Researcher: The target is a bacterial transcriptional regulator, possibly just one domain of it: MPTRDYKTSLYEELQDPEFAVAYLNAALEEGSQDVFLLHLRDVAEAWGGMGKLAGETHLAREALYRMLGENGNPQLSSLDKILQALGLRLAVSQGSSV
The starting nanobody, numbered sequentially along its chain, is: QVQLQESGGGLVQAGGSLRLSCKASGISSRLDLMTWYRQAPGKERELVALIISEDGPHTVDSVKGRFTISRDNVQNTVYLEMNNLKPEDTAVYYCNAYSRSGQGAYWGQGTQVTVSS

Computed backbone of the complex, before any changes:
Amino acid sequence: MPTRDYKTSLYEELQDPEFAVAYLNAALEEGSQDVFLLHLRDVAEAWGGMGKLAGETHLAREALYRMLGENGNPQLSSLDKILQALGLRLAVSQGSSV
Amino acid sequence: QVQLQESGGGLVQAGGSLRLSCKASGISSRLDLMTWYRQAPGKERELVALIISEDGPHTVDSVKGRFTISRDNVQNTVYLEMNNLKPEDTAVYYCNAYSRSGQGAYWGQGTQVTVSS
């Protein structure tokens, strides 16, 4: 019966790094760039906010919002900086082909 | 109002299988994320799997290869196929769903899974 506010509830769960990684990886599995960038923005907001991320990446706050927005297309180098600032990294794994 | 109803729990012997279902009713908005958690007596609730679309599933390492999450967007139902069950999988399993456009997070009441030796 209790309905909780979406952002409050999601951001509480995102404090768990395992949940945050699962949240990002599910978006990568789905394959939509827009969904992945949305999930990454959610993680960034939950883990200290875009201002903190801007400081750590040396990117303008407005540029971060644009890169992680609906039509964002960050360069690989920018994505790498963002992930490193969040304590994450990209990895390549073999697909499940069986 | 939105309601999540889990079903499919029960008593099963180690090595067995169960299929959990979670049906969402009263939804006028898309469910963007559906999640299975579990909580054993005396332990904290833990993530088991989540799914954002038919092509966006994810299971945690402790159940990888044994559990599969899937969803039916027409029926607004998420499933958890549990195979090769072990006594440590004994817990109450909870379904949770999030709607960005509906701005809501919803929880089911849980279904008991008991795995005996």

Modeller: Every structure and every effect on binding here is a computational call, not a measurement.

Researcher: Summarise what L33T with R100K does to binding.

Modeller: Predicted binding is greatly reduced, with no reliable pose. In the starting design, L33 in CDR1 rests on target Y23. R100 in CDR3 hydrogen-bonds to target Y6 and Y23, touches L38 and forms a salt bridge with D42. Threonine shortens one side chain and lysine limits the other's hydrogen bonding, so either could be responsible.

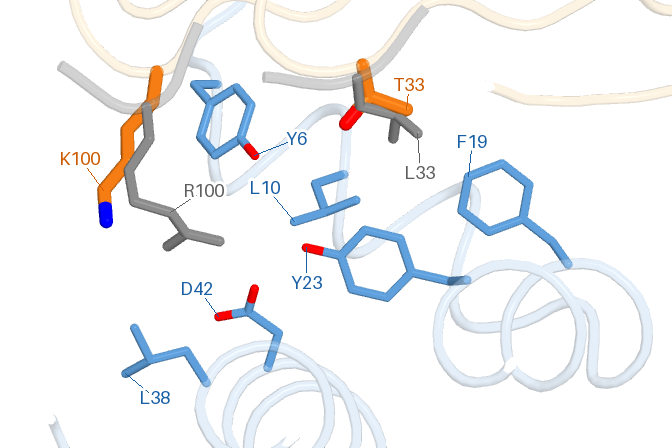
R100K and L33T near target Y6, Y23 and D42, with old side chains gray, new ones orange and target residues blue. Dashes in these pictures mark polar contacts in a single prediction; the discussion ignores those that don't recur across predictions.

Researcher: How does R100T, G104T and Y106H compare with the incumbent, our best design so far?

Modeller: It falls far short in predicted affinity, and its placement is uncertain. All lie in CDR3, where G104 skims the target's N-terminal stretch and Y106 contacts target T3. Threonine lacks R100's reach and charge, though the other changes may also contribute.

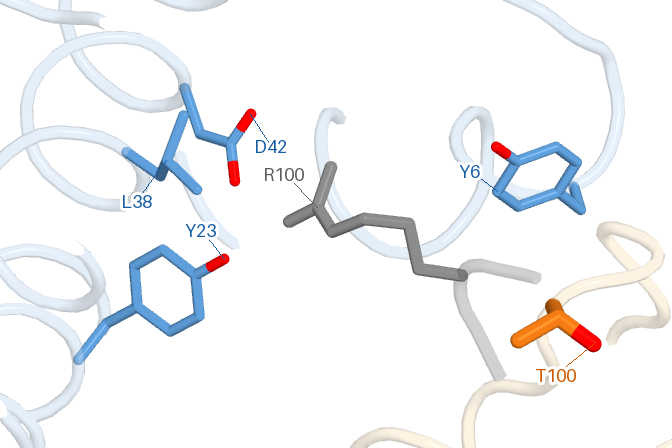
R100T beside target Y6, Y23, L38 and D42.

Researcher: Do I52Q, R100Y and Q103I compromise recognition?

Modeller: Yes, severely: the prediction settles on no pose. I52 in CDR2 lies against target A26, A27, E30 and H39, a patch that may suit a nonpolar side chain. Position 100 loses its charge too, while Q103's hydrogen bond to target Y6 uses only backbone atoms.

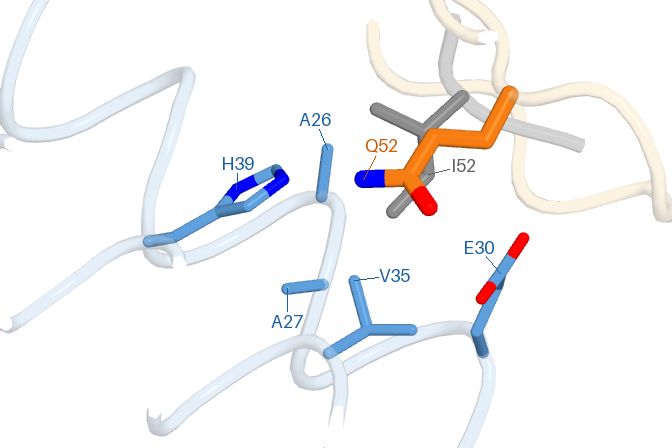
I52Q among target A26, A27, E30 and H39.

Researcher: Is the candidate with D55L, Y98K and S99R a stronger binder?

Modeller: No, it is predicted to be weaker. In CDR3, K98 keeps tyrosine's contacts with target Y6, S9 and L10 and takes over framework R45's salt bridge to target E13, while R99 only grazes the target. In CDR2, L55 trades a backbone hydrogen bond to target E30 for packing nearby. Binder L33 loses target Y23, and I52 loses A26, which may outweigh the gains.

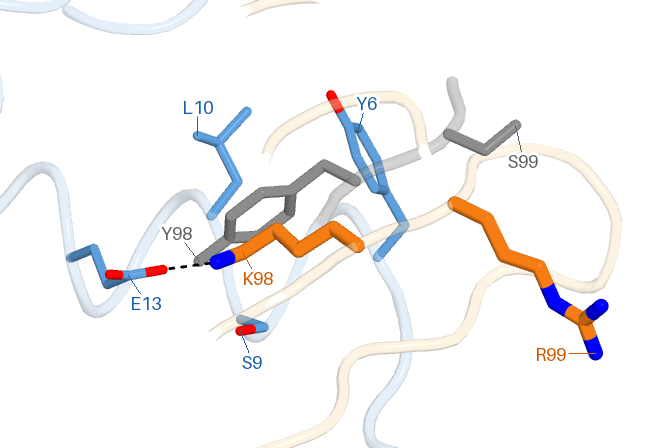
Y98K and S99R near target Y6, S9, L10 and E13.

Researcher: What is the consequence of L33F with H58Q?

Modeller: Reduced binding, as modelled. F33 still meets target Y23, and Q58 in CDR2 keeps histidine's partners, target A22, N25 and A26. Binder Y98 gains a hydrogen bond, but L50 loses target A22 and D55 its backbone bond to E30. CDR2 may therefore sit less snugly.

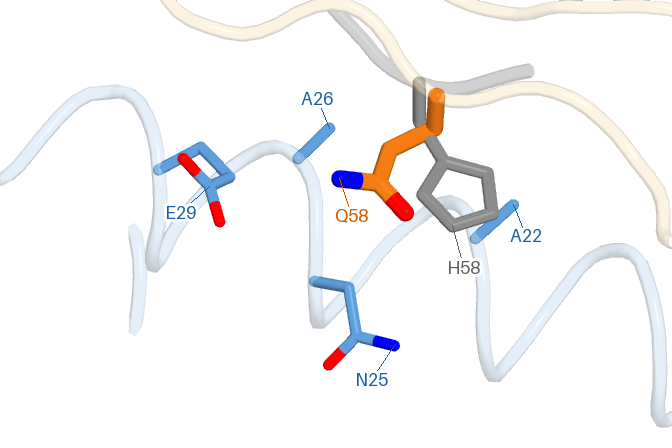
H58Q against target A22, N25 and A26.

Researcher: Where does R100I, S101A and G104A stand against the incumbent?

Modeller: Far below it in the predictions, without a dependable pose. Binder S101 and G104 have little or no target contact to lose. Isoleucine cannot reproduce R100's hydrogen bonds or its bridge to target D42, making it the likelier cause, although replacing glycine can also restrict a loop.

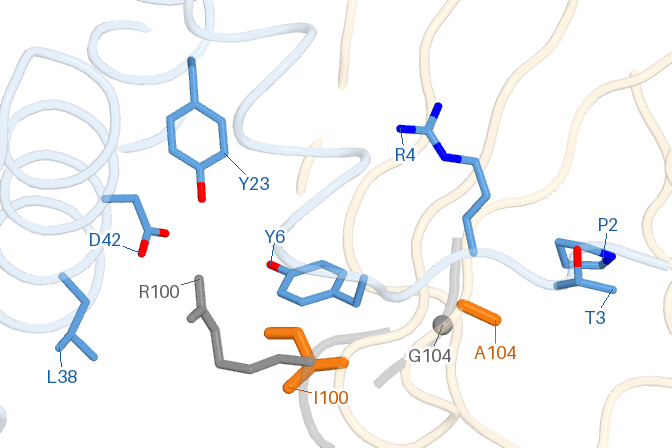
R100I and G104A near target R4, Y6, Y23 and D42.

Researcher: Does S53N with R100D impair recognition?

Modeller: Yes, predicted recognition collapses and no clear pose remains. S53 in CDR2 only brushes target E30. Aspartate at binder position 100 puts a negative charge where arginine pairs with target D42, so repulsion is plausible.

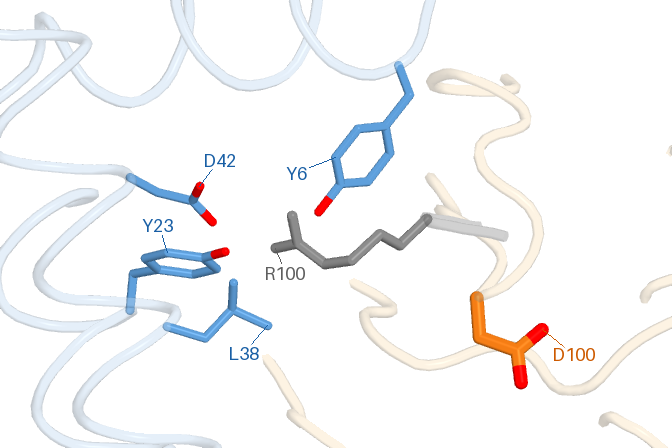
R100D laid onto the earlier design's pose, near target Y6, Y23 and D42.

Researcher: Does I52T with Q103D bind more strongly?

Modeller: Yes, it is predicted to, and it becomes the incumbent. Binder T52 gives up some packing but keeps target A26 and hydrogen-bonds to E30. D103 bonds to the backbone of target Y6 and lies against D5, despite their like charges. Elsewhere, binder D55 and R100 lose hydrogen bonds to target E30 and Y23, respectively. These mixed contacts do not clearly explain the gain.

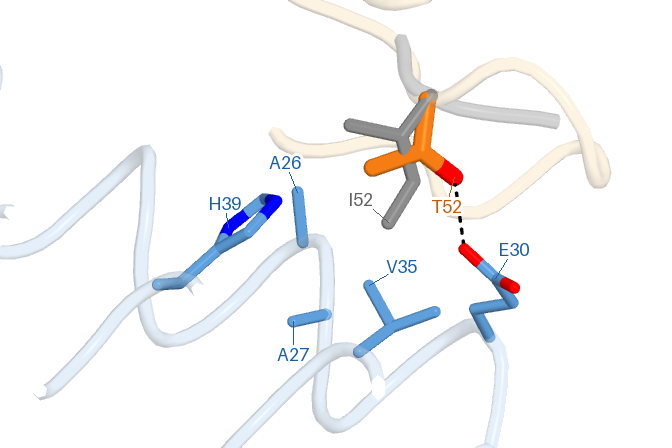
I52T beside target A26, A27, E30 and H39.

Researcher: Sum up the effect of T35S with D103Y.

Modeller: Computed binding drops sharply, and the pose is unresolved. T35 in CDR1 only lightly meets target F19. Tyrosine at binder position 103 removes the like-charge pairing with target D5, but its bulk may fit poorly there. The two effects cannot be separated.

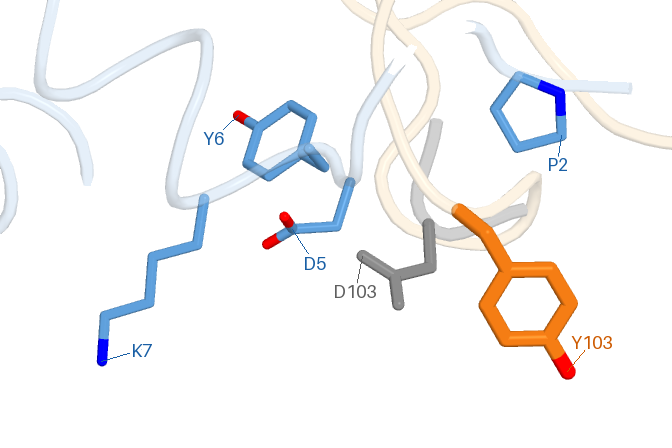
D103Y laid onto the earlier design's pose, near target D5, Y6 and K7.

Researcher: How does T52I with Y98K compare in affinity?

Modeller: It outperforms the incumbent in the predictions and replaces it. Restored I52 again covers target A26, A27, E30 and H39, and binder D55 regains its backbone bond to E30. K98 lays its hydrocarbon stem along target Y6, S9 and L10, and its charged tip pairs with E13 in place of binder R45. Its earlier setback may thus owe more to D55L or S99R.

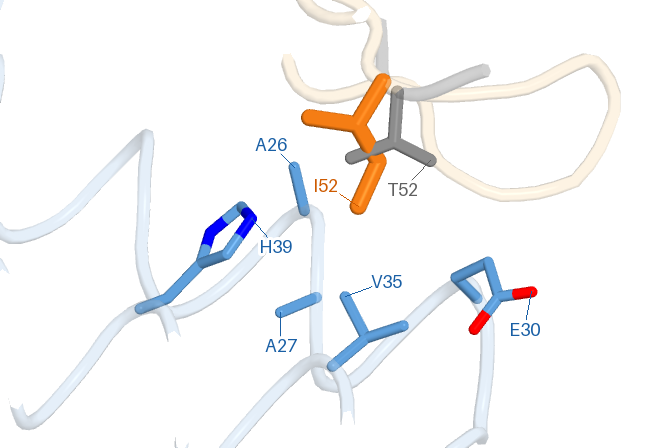
T52I among target A26, A27, E30 and H39.

Researcher: Is recognition compromised by H58D with G104A?

Modeller: Yes, heavily, in the prediction. Binder H58 covers target A22, N25 and A26, whereas the shorter, charged aspartate makes no lasting contact. A104 skims the same residues as glycine. Binder L50 also loses target Y23, and D55 its backbone bond, suggesting that CDR2 loosens.

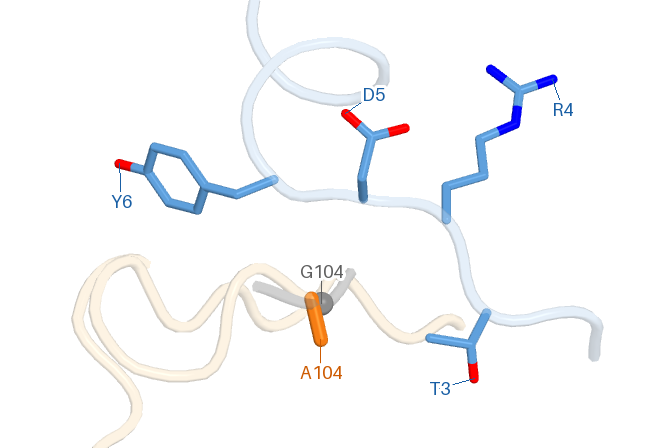
G104A near target T3, R4, D5 and Y6.

Researcher: Is L33M with G56F stronger?

Modeller: No, it is expected to bind much more weakly. Binder M33 reaches target F19 as well as Y23, and F56 in CDR2 packs against target E29 and E30, which glycine hardly reaches. However, binder L47, L50 and I52 lose target E18, Y23 and E30, respectively. The new side chains may gain contact at their neighbours' expense.

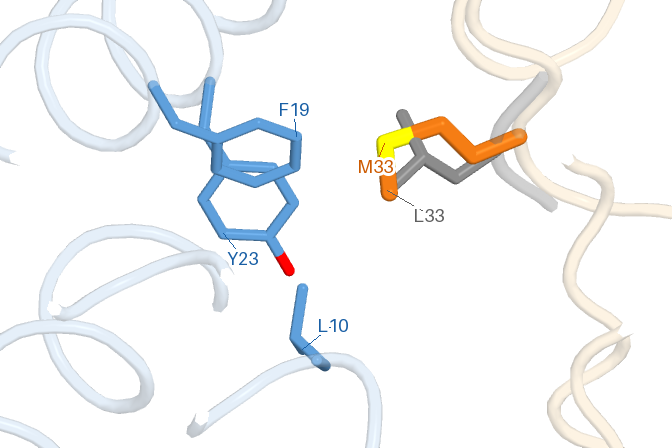
L33M beside target L10, F19 and Y23.

Researcher: What follows for binding from L33Q and A105L?

Modeller: A large predicted reduction, with a shifted pose. Binder Q33 leaves target Y23 to hydrogen-bond with E13. In CDR3, L105 lacks alanine's backbone bond to target R4 and merely brushes S9. New CDR2 contacts form, but framework Y37 loses its packing on target E13 and F19, so the new hydrogen bond seems poor compensation.

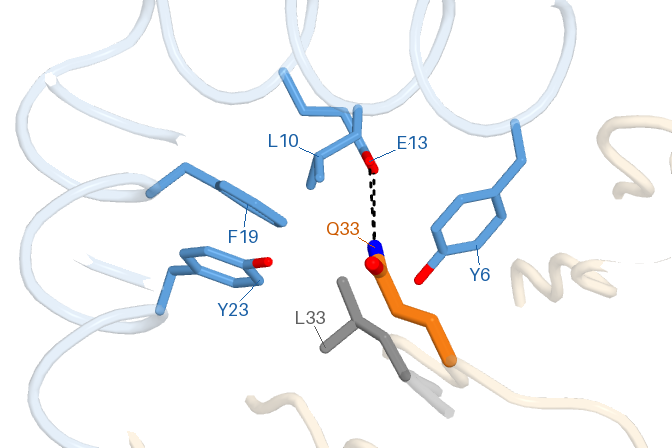
L33Q near target E13, F19 and Y23.

Researcher: How do L33W, G56L and R100K measure up to the incumbent?

Modeller: They fall far short, with no trustworthy predicted pose. Tryptophan adds bulk where binder L33 meets target Y23, and leucine adds a side chain near target E29 and E30. Crowding is plausible, but the arginine that bridges to target D42 is also replaced.

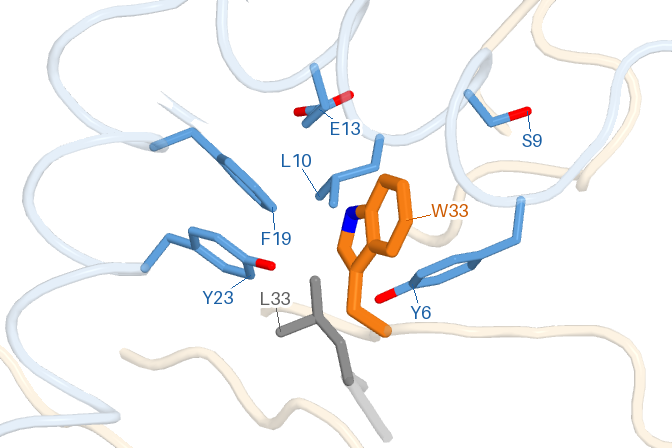
L33W among target Y6, L10, F19 and Y23.

Researcher: Do L50V and S99G harm recognition?

Modeller: Yes, greatly, as computed. L50 in CDR2 spans target F19, A22 and Y23, but the shorter valine reaches only A22. G99, like serine, scarcely meets target Y6, though it may make CDR3 more flexible. Binder Y37 loses target F19 and R100 its salt bridge, consistent with a loosened hydrophobic centre.

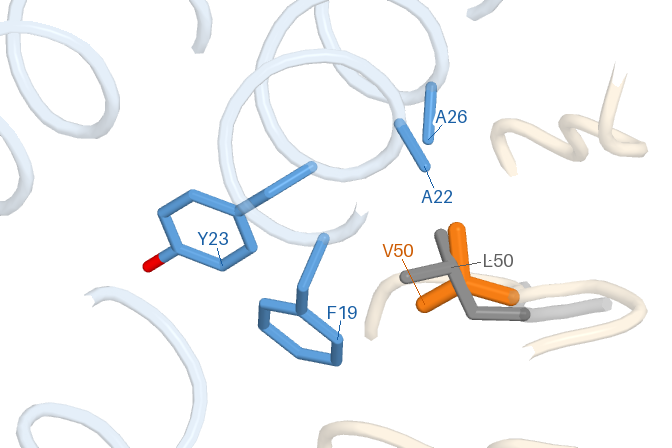
L50V facing target F19, A22, Y23 and A26.

Researcher: Is the candidate with P57A, R100K and Y106F a stronger binder?

Modeller: Yes, it is modelled as stronger and becomes the incumbent. A57 in CDR2 largely releases target E29. Binder K100 still lies on target Y6, without arginine's hydrogen bond or bridge to D42. F106 moves from target T3 to P2, and binder A105 gains backbone hydrogen bonding with T3, which may explain the gain. That salt bridge is evidently dispensable here, so the earlier R100K failures may reflect their companion changes.

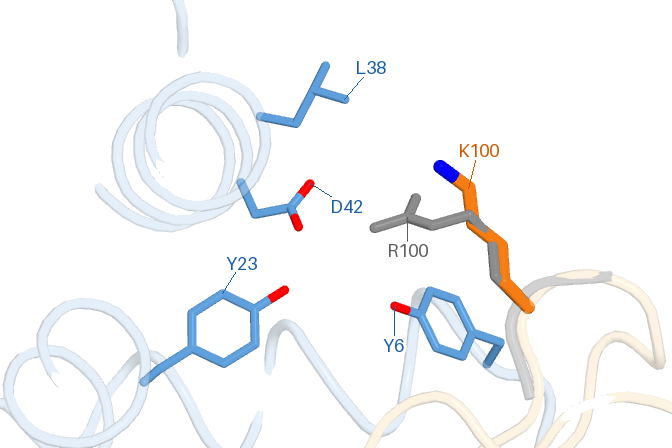
R100K near target Y6, Y23, L38 and D42.

Researcher: Summarise the consequence of L33W with A57K.

Modeller: Predicted binding is reduced. In this incumbent, L33 touches target F19 and Y23, whereas tryptophan meets Y6, L10 and Y23. K57 remains as peripheral as alanine. Binder L50 loses target A22, I52 loses A26 and A105 loses a hydrogen bond to T3, so the large ring may displace its neighbours.

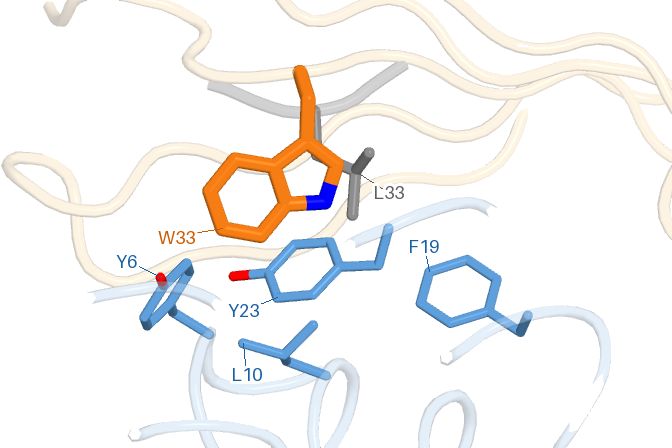
L33W beside target Y6, L10, F19 and Y23.

Researcher: Which design is best overall?

Modeller: The one carrying P57A, Y98K, R100K, Q103D and Y106F. Its predicted binding is far better than the starting design's, and its modelled interface is confident. Its sequence is: QVQLQESGGGLVQAGGSLRLSCKASGISSRLDLMTWYRQAPGKERELVALIISEDGAHTVDSVKGRFTISRDNVQNTVYLEMNNLKPEDTAVYYCNAKSKSGDGAFWGQGTQVTVSS

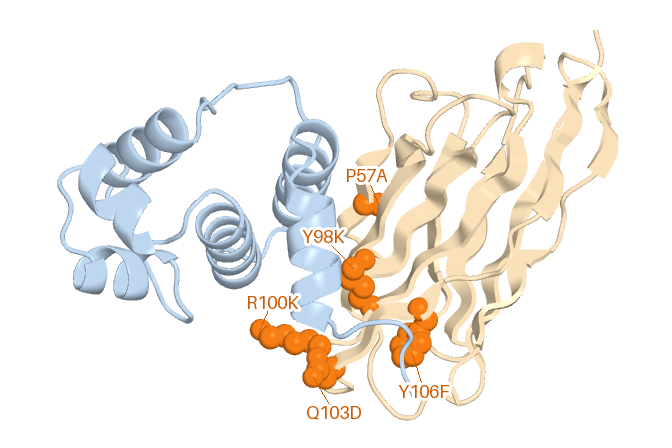
The final complex, with the target pale blue, the binder pale orange and the changed side chains as orange spheres.

Researcher: What does this target want from a binder?

Modeller: The predictions favor a close, largely nonpolar fit against the target helix bearing F19, A22, Y23 and A26. Binder L33, L50 and H58 supply it, supported by framework Y37, L47 and V60. Position 52 extends it with isoleucine, though threonine also appears in an improved candidate.

In CDR3, they favor lysine at 98 to pair with target E13, and a long, positive side chain at 100 against target Y6. D103 and A105 hydrogen-bond to the target's N-terminal backbone, and an aromatic ring at 106 packs alongside.

They argue against replacing L33, shortening L50, putting aspartate at 58, adding bulk at 56 or removing the positive charge at 100. Every candidate combines changes, so these preferences remain inferences. Throughout, a new contact offers little predicted benefit when it unseats the central packing.